Scientist: The target is a putative Zn-dependent peptidase from Candidatus Hepatoplasma crinochetorum, possibly just one domain: MENFRRIFMSKNSLILLAKGDVEIAAQIFNYEQIREIRADLKKFEVKILMNYDESYYRVFSVNPKDQTEEELKKAEDEIIKFHANLVNASMKLTPDEVKKIQKLQKEQREQ

The starting binder is a nanobody: DVQLQASGGGSVQAGGSLRLSCVASQNISSIYSMGWYRQVPGSQRERVALIYGSIPFYAGSVEGRFTISRDNAKNSIYLQMNNLKPEDSAVYYCRAVTSGHYWGQGTQVTVSS

A model of the two together, with the target as the first chain:
Amino acid sequence: MENFRRIFMSKNSLILLAKGDVEIAAQIFNYEQIREIRADLKKFEVKILMNYDESYYRVFSVNPKDQTEEELKKAEDEIIKFHANLVNASMKLTPDEVKKIQKLQKEQREQ
Amino acid sequence: DVQLQASGGGSVQAGGSLRLSCVASQNISSIYSMGWYRQVPGSQRERVALIYGSIPFYAGSVEGRFTISRDNAKNSIYLQMNNLKPEDSAVYYCRAVTSGHYWGQGTQVTVSS
């Protein structure tokens, strides 16, 4: 199967690229218009709510290989990481500032 | 829901100072960050300053001139803007990031040369 999905967090927008059979489609979510970023750790999804829409958009998901404790934890960690990265990007921080925040977040978890 | 009330904008000559205030309607202790963004017509909002926890971050163009501060007792943040330049003219918006993302109404800052 040649279909794929790629995710980019640019300066101003989250960009989802999907390749179908015929063309590449882009979904662009401007950070100014994001009302909520939600992680669902039971469904292993990250969803966003935009100011102009009443429905959530699923922007990231993980399928665990099986229901073992190891694979569920792995999926959960991927969701937590993506959610944190998107929240940081949505604040329009520079790459250096994001690094500082990620370091602080890591230190808080290890304490 | 968090409601944000921004104030303190106005007109000033270059080299002058202004202090912006933003009051949140609810306790801000659970807020990931609060900050200030600015916008000129036709452009997207540019981040000026934000506080993540107790740590401030500034855009390079304002570092050394602007100071963001937080008063948890008053559920407020402030932006002290010193040595203002004409390029600082914009509508300034405060923003809060919690589980939801909230914007205040804009307050105009106009700096004349």
């Amino acid at each position: 199967m040649e279909n794929f999905r790629r995710i980019f967090m640019s300066k101003n927008s989250l960009i989802l690229l999907a390749k179908g059979d015929v063309e590449i489609a882009a979904q662009i979510f401007n950070y100014e218009q994001i009302r909520e970023i939600r992680a669902d750790l039971k469904k292993f999804e990250v969803k966003i709510l935009m100011n102009y829409d009443e429905s959530y958009y699923r922007v990231f998901s993980v399928n665990p290989k099986d229901q073992t404790e190891e694979e569920l934890k792995k999926a959960e960690d991927e969701i937590i990481k993506f959610h944190a990265n998107l929240v940081n990007a949505s604040m329009k921080l520079t790459p250096d500032e994001v690094k500082k925040i990620q370091k602080l977040q890591k230190e808080q978890r290890e304490q | 829901d968090v409601q944000l009330q921004a104030s303190g904008g106005g007109s000033v000559q270059a080299g002058g100072s202004l202090r912006l205030s933003c009051v949140a309607s609810q306790n801000i202790s659970s807020i990931y960050s609060m900050g200030w963004y600015r916008q000129v017509p036709g452009s997207q909002r540019e981040r000026v300053a934000l506080i993540y926890g107790s740590i401030p971050f500034y855009a390079g163009s304002v570092e050394g001139r602007f100071t963001i501060s937080r008063d948890n007792a008053k559920n407020s943040i402030y932006l002290q803007m010193n040595n203002l330049k004409p390029e600082d003219s914009a509508v300034y918006y405060c923003r809060a990031v919690t589980s939801g993302h909230y914007w205040g109404q804009g307050t105009q800052v106009t700096v004349s040369s």

How does it sit?

Colleague: Numbering each chain sequentially, its framework meets target Glu32, Met91 and Lys92, CDR2 lies against the helix bearing Ile101, and CDR3 pairs backbones with Arg35. Structures and binding changes here are all computed, not measured. Substituted residues are the binder's, and the partners they touch are the target's.

Scientist: The first candidate changes that starting reference by Y52G and G100T. In CDR2, Tyr52 packs against Met91 and Ile101 and hydrogen-bonds to Gln105; in CDR3, Gly100 grazes Arg35 and Glu36. Favourable or unfavourable?

Colleague: Strongly unfavourable, as predicted. No reliable complex emerges. Losing the ring may leave a gap, though threonine could also strain CDR3.

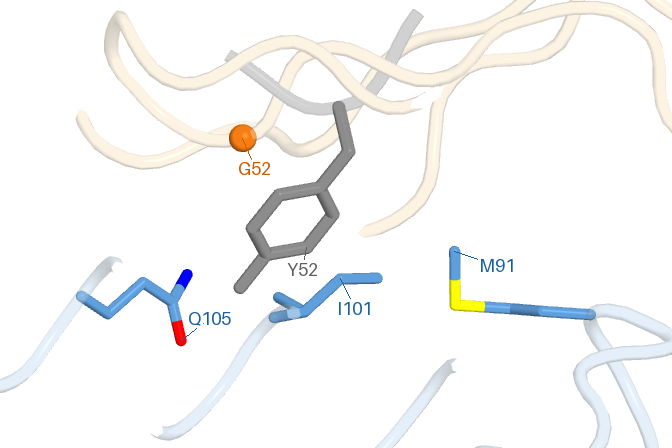
Y52G near target Met91, Ile101 and Gln105, with the old side chain gray, the new residue orange and target residues blue. Each close-up shows one of several predicted models, with close polar atoms joined by dashes; the text follows the consensus of the predictions, so the two can differ.

Scientist: Does binding rise with L50P and R95Q? CDR2's Leu50 rests on Leu93, and CDR3's Arg95 hydrogen-bonds to the Tyr31 and Ser90 backbones.

Colleague: No, predicted binding falls sharply, with no dependable placement. Proline may distort its strand, and glutamine may be too short to bridge those backbones.

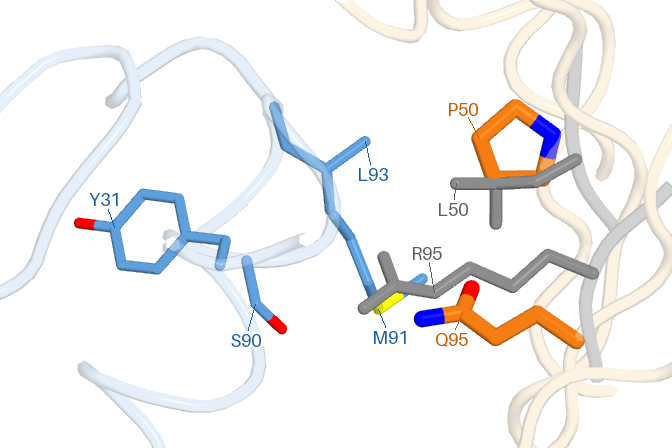
L50P and R95Q near target Tyr31, Ser90, Met91 and Leu93.

Scientist: What's the verdict on V97Y, where CDR3's valine touches Met91?

Colleague: Unfavourable: much weaker predicted binding, and an uncertain pose. The larger ring may not fit in these surroundings.

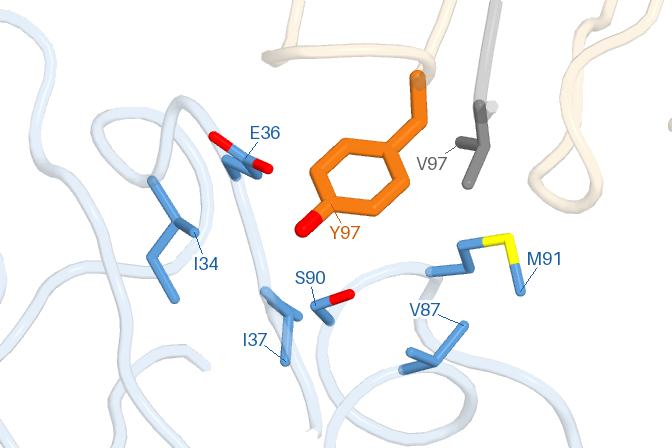
V97Y near target Val87, Ser90 and Met91.

Scientist: Is Y52S with F57R a downgrade? Tyr52 contacts Met91, Ile101 and Gln105; CDR2's Phe57 lies against Glu97, Lys100 and Ile101.

Colleague: Yes, a large predicted downgrade, without a trustworthy pose. Removing both rings plausibly strips too much cover from the target's Ile101.

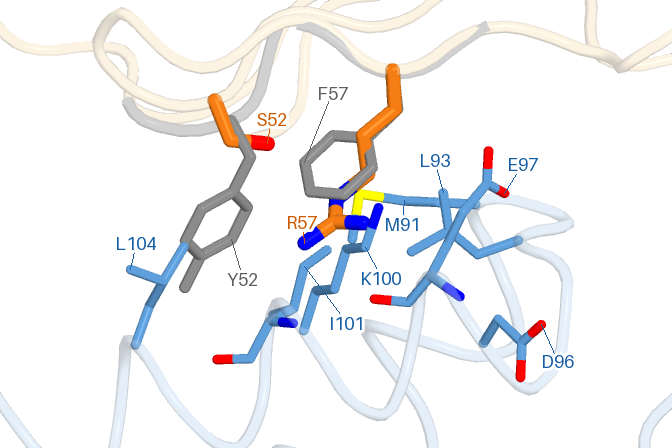
Y52S and F57R, overlaid on the reference pose, near target Met91, Glu97, Lys100 and Ile101.

Scientist: Are S33M and Y58A favourable? CDR1's Ser33 only brushes Met91, and CDR2's Tyr58 only brushes Glu97.

Colleague: Very unfavourable in the prediction, which finds no convincing arrangement. Such light contacts don't explain it; perhaps Tyr58 supports the nanobody's own fold.

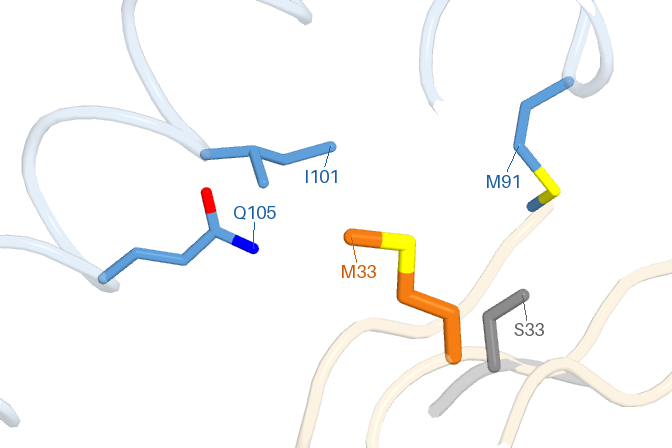
S33M near target Met91, Ile101 and Gln105.

Scientist: Does binding rise after S99G? This CDR3 serine skims Glu36 and Ile37.

Colleague: No, it is predicted to fall steeply, leaving the pose unresolved. Glycine might loosen the loop too much in this design.

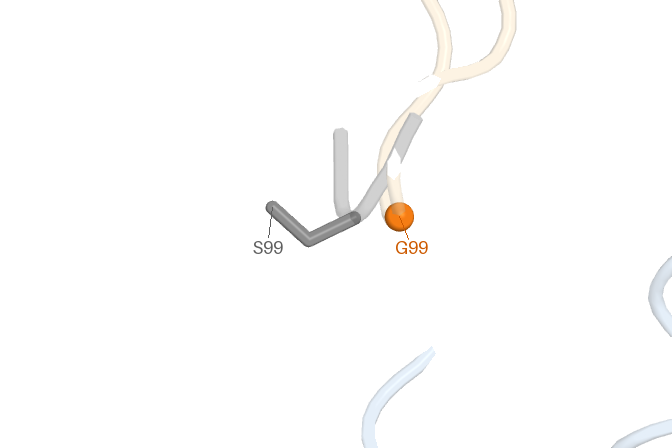
S99G overlaid on the reference pose, with no target residue close enough to draw.

Scientist: And the verdict on Y52H with H101I? Tyr52 has the same partners; CDR3's His101 packs against Ile34, Arg35 and Ile37 and pairs backbones with Arg35.

Colleague: Unfavourable: far weaker computed binding and no settled pose. Histidine offers less hydrophobic surface than tyrosine, and branched isoleucine may fit poorly where a flat ring sat.

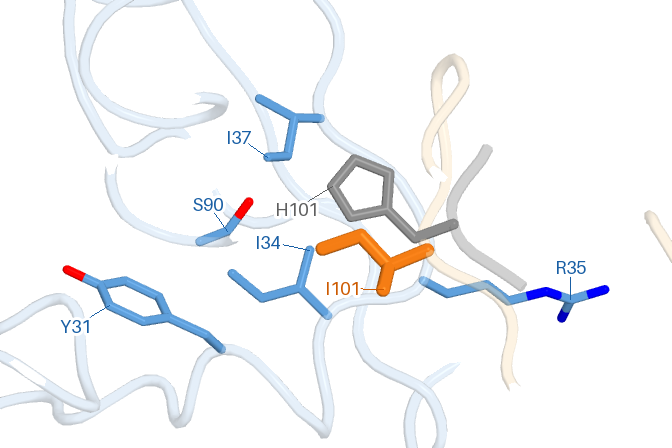
H101I near target Ile34, Arg35 and Ile37.

Scientist: Is S33M with H101F a downgrade? Ser33 grazes Met91, while His101 lies along Ile34, Arg35 and Ile37.

Colleague: No, a predicted upgrade, and the new reference. Met33 packs against Met91 and Leu93. Phe101 keeps histidine's contacts and adds Val87, Ser90 and Met91, while binder Arg95 gains Met91 and a hydrogen bond to Ile34's backbone. Together the substitutions probably bury this hydrophobic patch better.

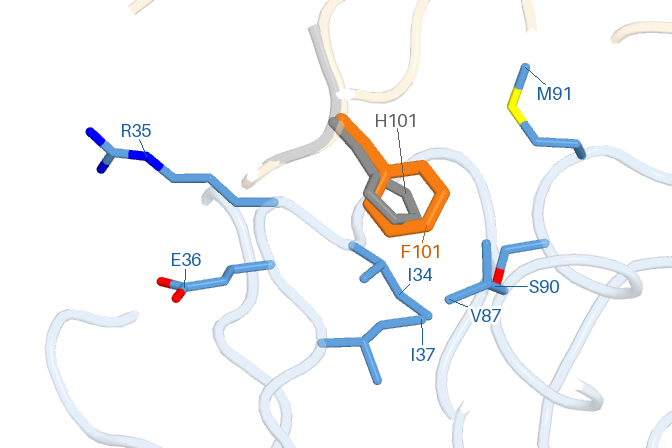
H101F near target Ile34, Arg35, Ile37, Val87, Ser90 and Met91.

Scientist: On this reference, Ser99 just grazes Glu36. Is S99G favourable or unfavourable?

Colleague: Favourable, the prediction says, so Gly99 is carried forward. It too only grazes Glu36, so contacts don't explain the gain. Flexibility may help once the binder's Met33 and Phe101 are in place.

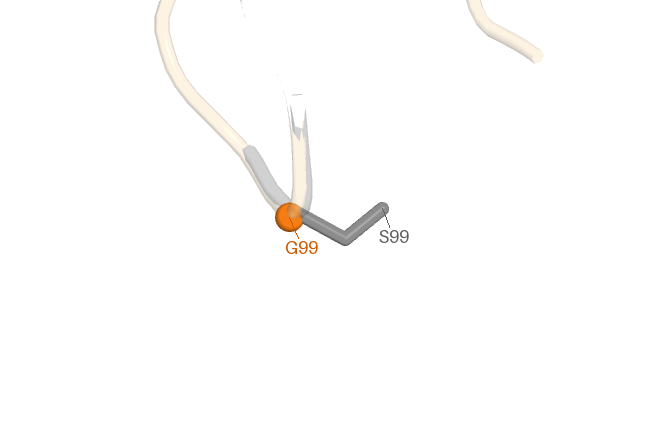
S99G, with no target residue within drawing range.

Scientist: Does binding rise with M33A and G99S? Met33 covers Met91 and Leu93; Gly99 skims Glu36.

Colleague: No, modelled binding drops heavily. Ala33 scarcely reaches Met91, and Ser99 still skims Glu36. Binder Tyr52 picks up Met91, but Phe57 loses Leu93 and Arg95 loses Ile34 and Met91. Thinner packing probably contributes, alongside undoing the glycine's gain.

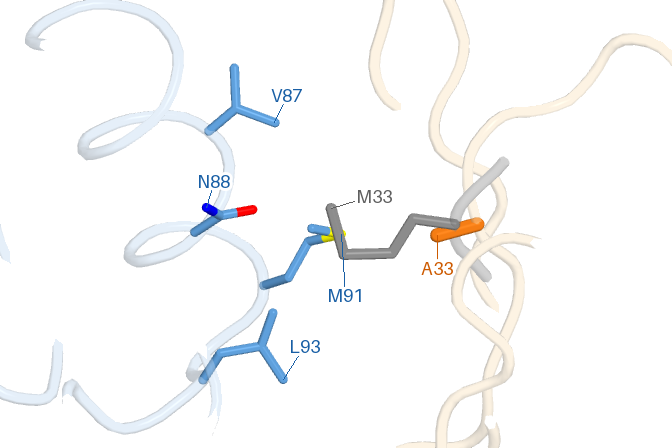
M33A near target Val87, Asn88, Met91 and Leu93.

Scientist: What's the verdict on L50I with Y52W? Leu50 now touches Met91 and Leu93, and Tyr52 touches Ile101.

Colleague: Unfavourable: much weaker expected binding, with no credible pose. Both stay hydrophobic, so altered branching or extra bulk may be responsible.

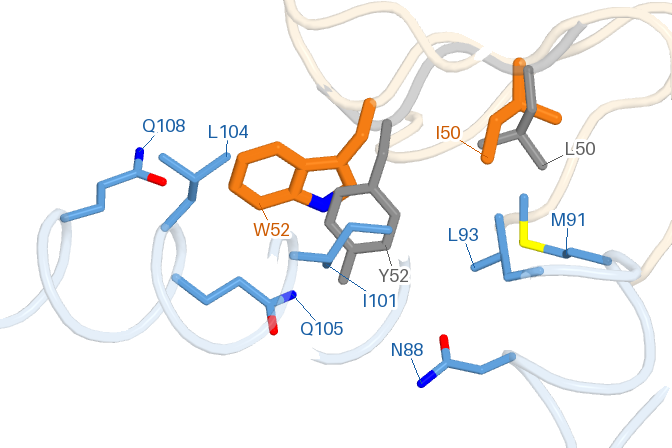
L50I and Y52W near target Met91, Leu93 and Ile101.

Scientist: Is Y52F with F101I a downgrade? Tyr52 rests on Ile101, while the binder's Phe101 spans Ile34, Arg35, Ile37, Val87, Ser90 and Met91.

Colleague: Yes, a severe predicted downgrade, with the placement uncertain. Isoleucine probably can't span that patch, though the lost hydroxyl could also matter.

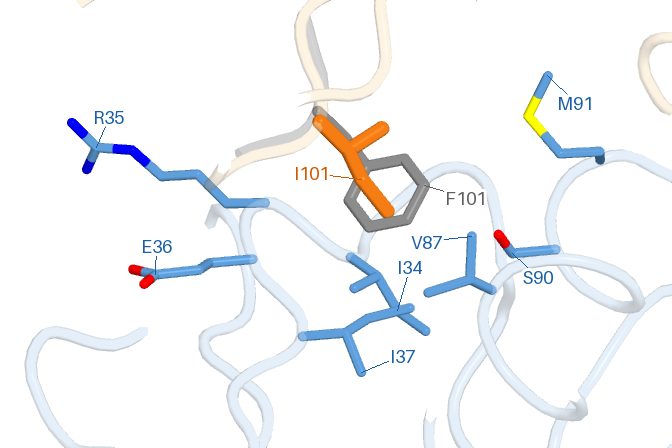
F101I near target Ile34, Ile37, Val87 and Met91.

Scientist: Is Y52F favourable alongside G100I? Tyr52 contacts Ile101, and Gly100 brushes Arg35 and Glu36.

Colleague: Strongly unfavourable by prediction, and no reliable complex forms. Either the hydroxyl matters or CDR3 needs glycine's freedom there; this pair can't distinguish them.

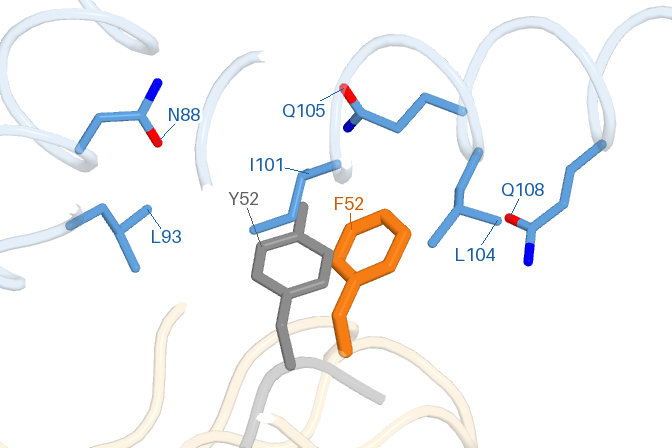
Y52F near target Asn88, Ile101 and Gln105.

Scientist: Does binding rise with F57S and V97Y? Phe57 currently covers Leu93, Glu97 and Ile101; Val97 touches Met91.

Colleague: Yes, predicted binding rises, and this becomes the reference. Ser57 keeps only Ile101, while Tyr97 reaches Val87 as well as Met91. In the framework, Arg45 gains a salt bridge to Glu32, Tyr37 packs against Lys92 and Arg47 against Leu93. Met33 gives up Leu93, and Arg95 its bond to Ile34. Tyr97 hurt the starting design, so Ser57 or the intervening substitutions may let the nanobody settle around it.

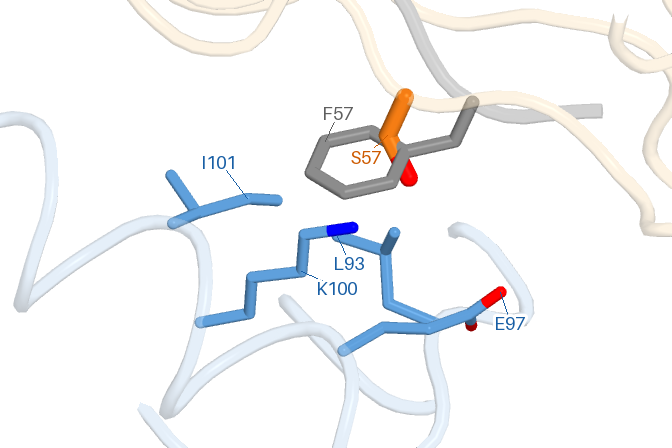
F57S near target Leu93, Glu97, Lys100 and Ile101.

Scientist: What's the verdict on G53Q with F101W? CDR2's Gly53 grazes Gln105, and Phe101 fills the patch between Ile34, Ile37, Val87 and Met91.

Colleague: Unfavourable: far weaker predicted binding and no dependable pose. Tryptophan may overfill the patch, or glutamine may disturb the CDR2 turn.

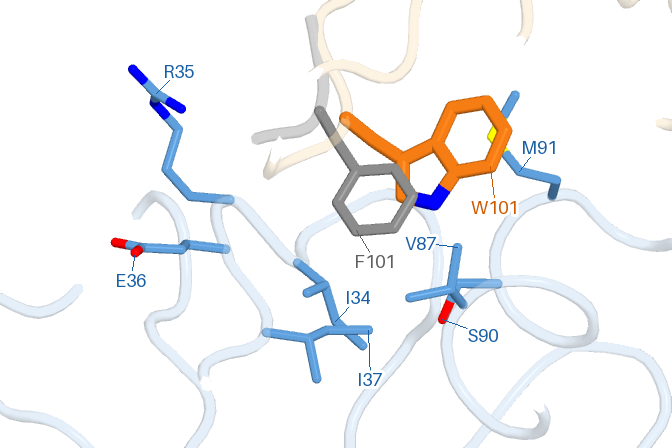
F101W, overlaid on the reference pose, near target Ile34, Ile37, Val87 and Met91.

Scientist: Is R95L a downgrade? Arg95 hydrogen-bonds to the Tyr31 and Ser90 backbones and leans on Met91.

Colleague: Yes, a large predicted downgrade, with no convincing pose. Leucine's side chain can't make those bonds. With the glutamine candidate, this suggests arginine's reach and hydrogen-bond donors both matter.

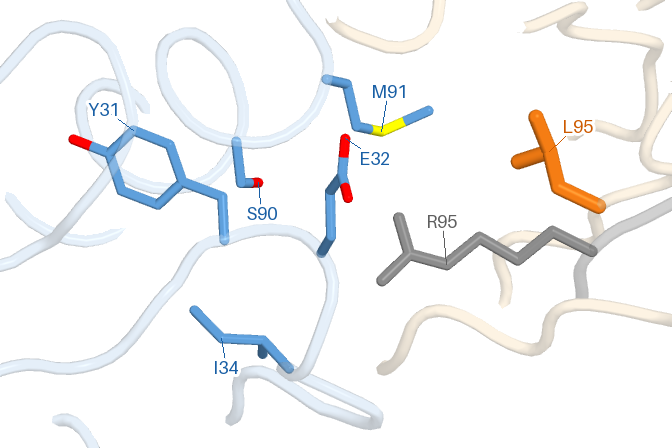
R95L near target Tyr31, Ser90 and Met91.

Scientist: Which design is best overall?

Colleague: The one carrying S33M, F57S, V97Y, S99G and H101F, predicted to bind far better than the start, with a confidently modelled interface: DVQLQASGGGSVQAGGSLRLSCVASQNISSIYMMGWYRQVPGSQRERVALIYGSIPSYAGSVEGRFTISRDNAKNSIYLQMNNLKPEDSAVYYCRAYTGGFYWGQGTQVTVSS

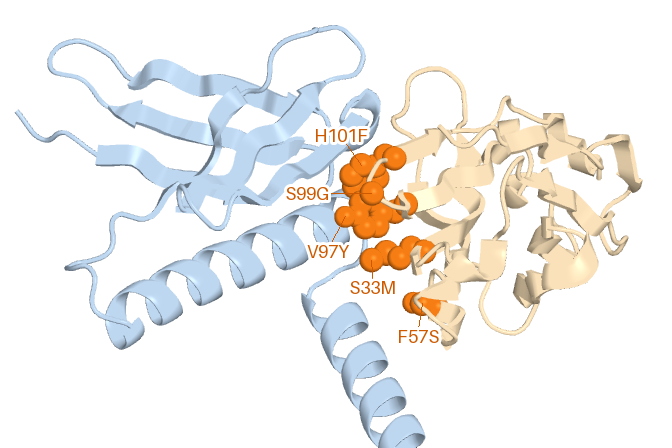
The final complex, with the target pale blue, the binder pale orange and side chains differing from the start as orange spheres.

Scientist: So what does this target want from a binder?

Colleague: The predictions favour hydrophobic cover around its Met91 and Val87, here from the binder's Met33, Tyr97 and Phe101, with Phe101 also pairing backbones with target Arg35. They favour Arg95 bridging the Tyr31 and Ser90 backbones, and retain framework Arg45 and Arg47 opposite Glu32 and Glu97. In CDR2, Leu50 covers Leu93, and Tyr52 packs against Ile101 and ends up hydrogen-bonded to Asn88, while position 57 can be small.

They argue against replacing Arg95 or Tyr52, putting isoleucine or tryptophan at binder position 101, or adding side chains at Gly100, although of these only Arg95 is changed alone. They favour Gly99 and Tyr97 only in the right surroundings, since each weakens predicted binding in the starting design.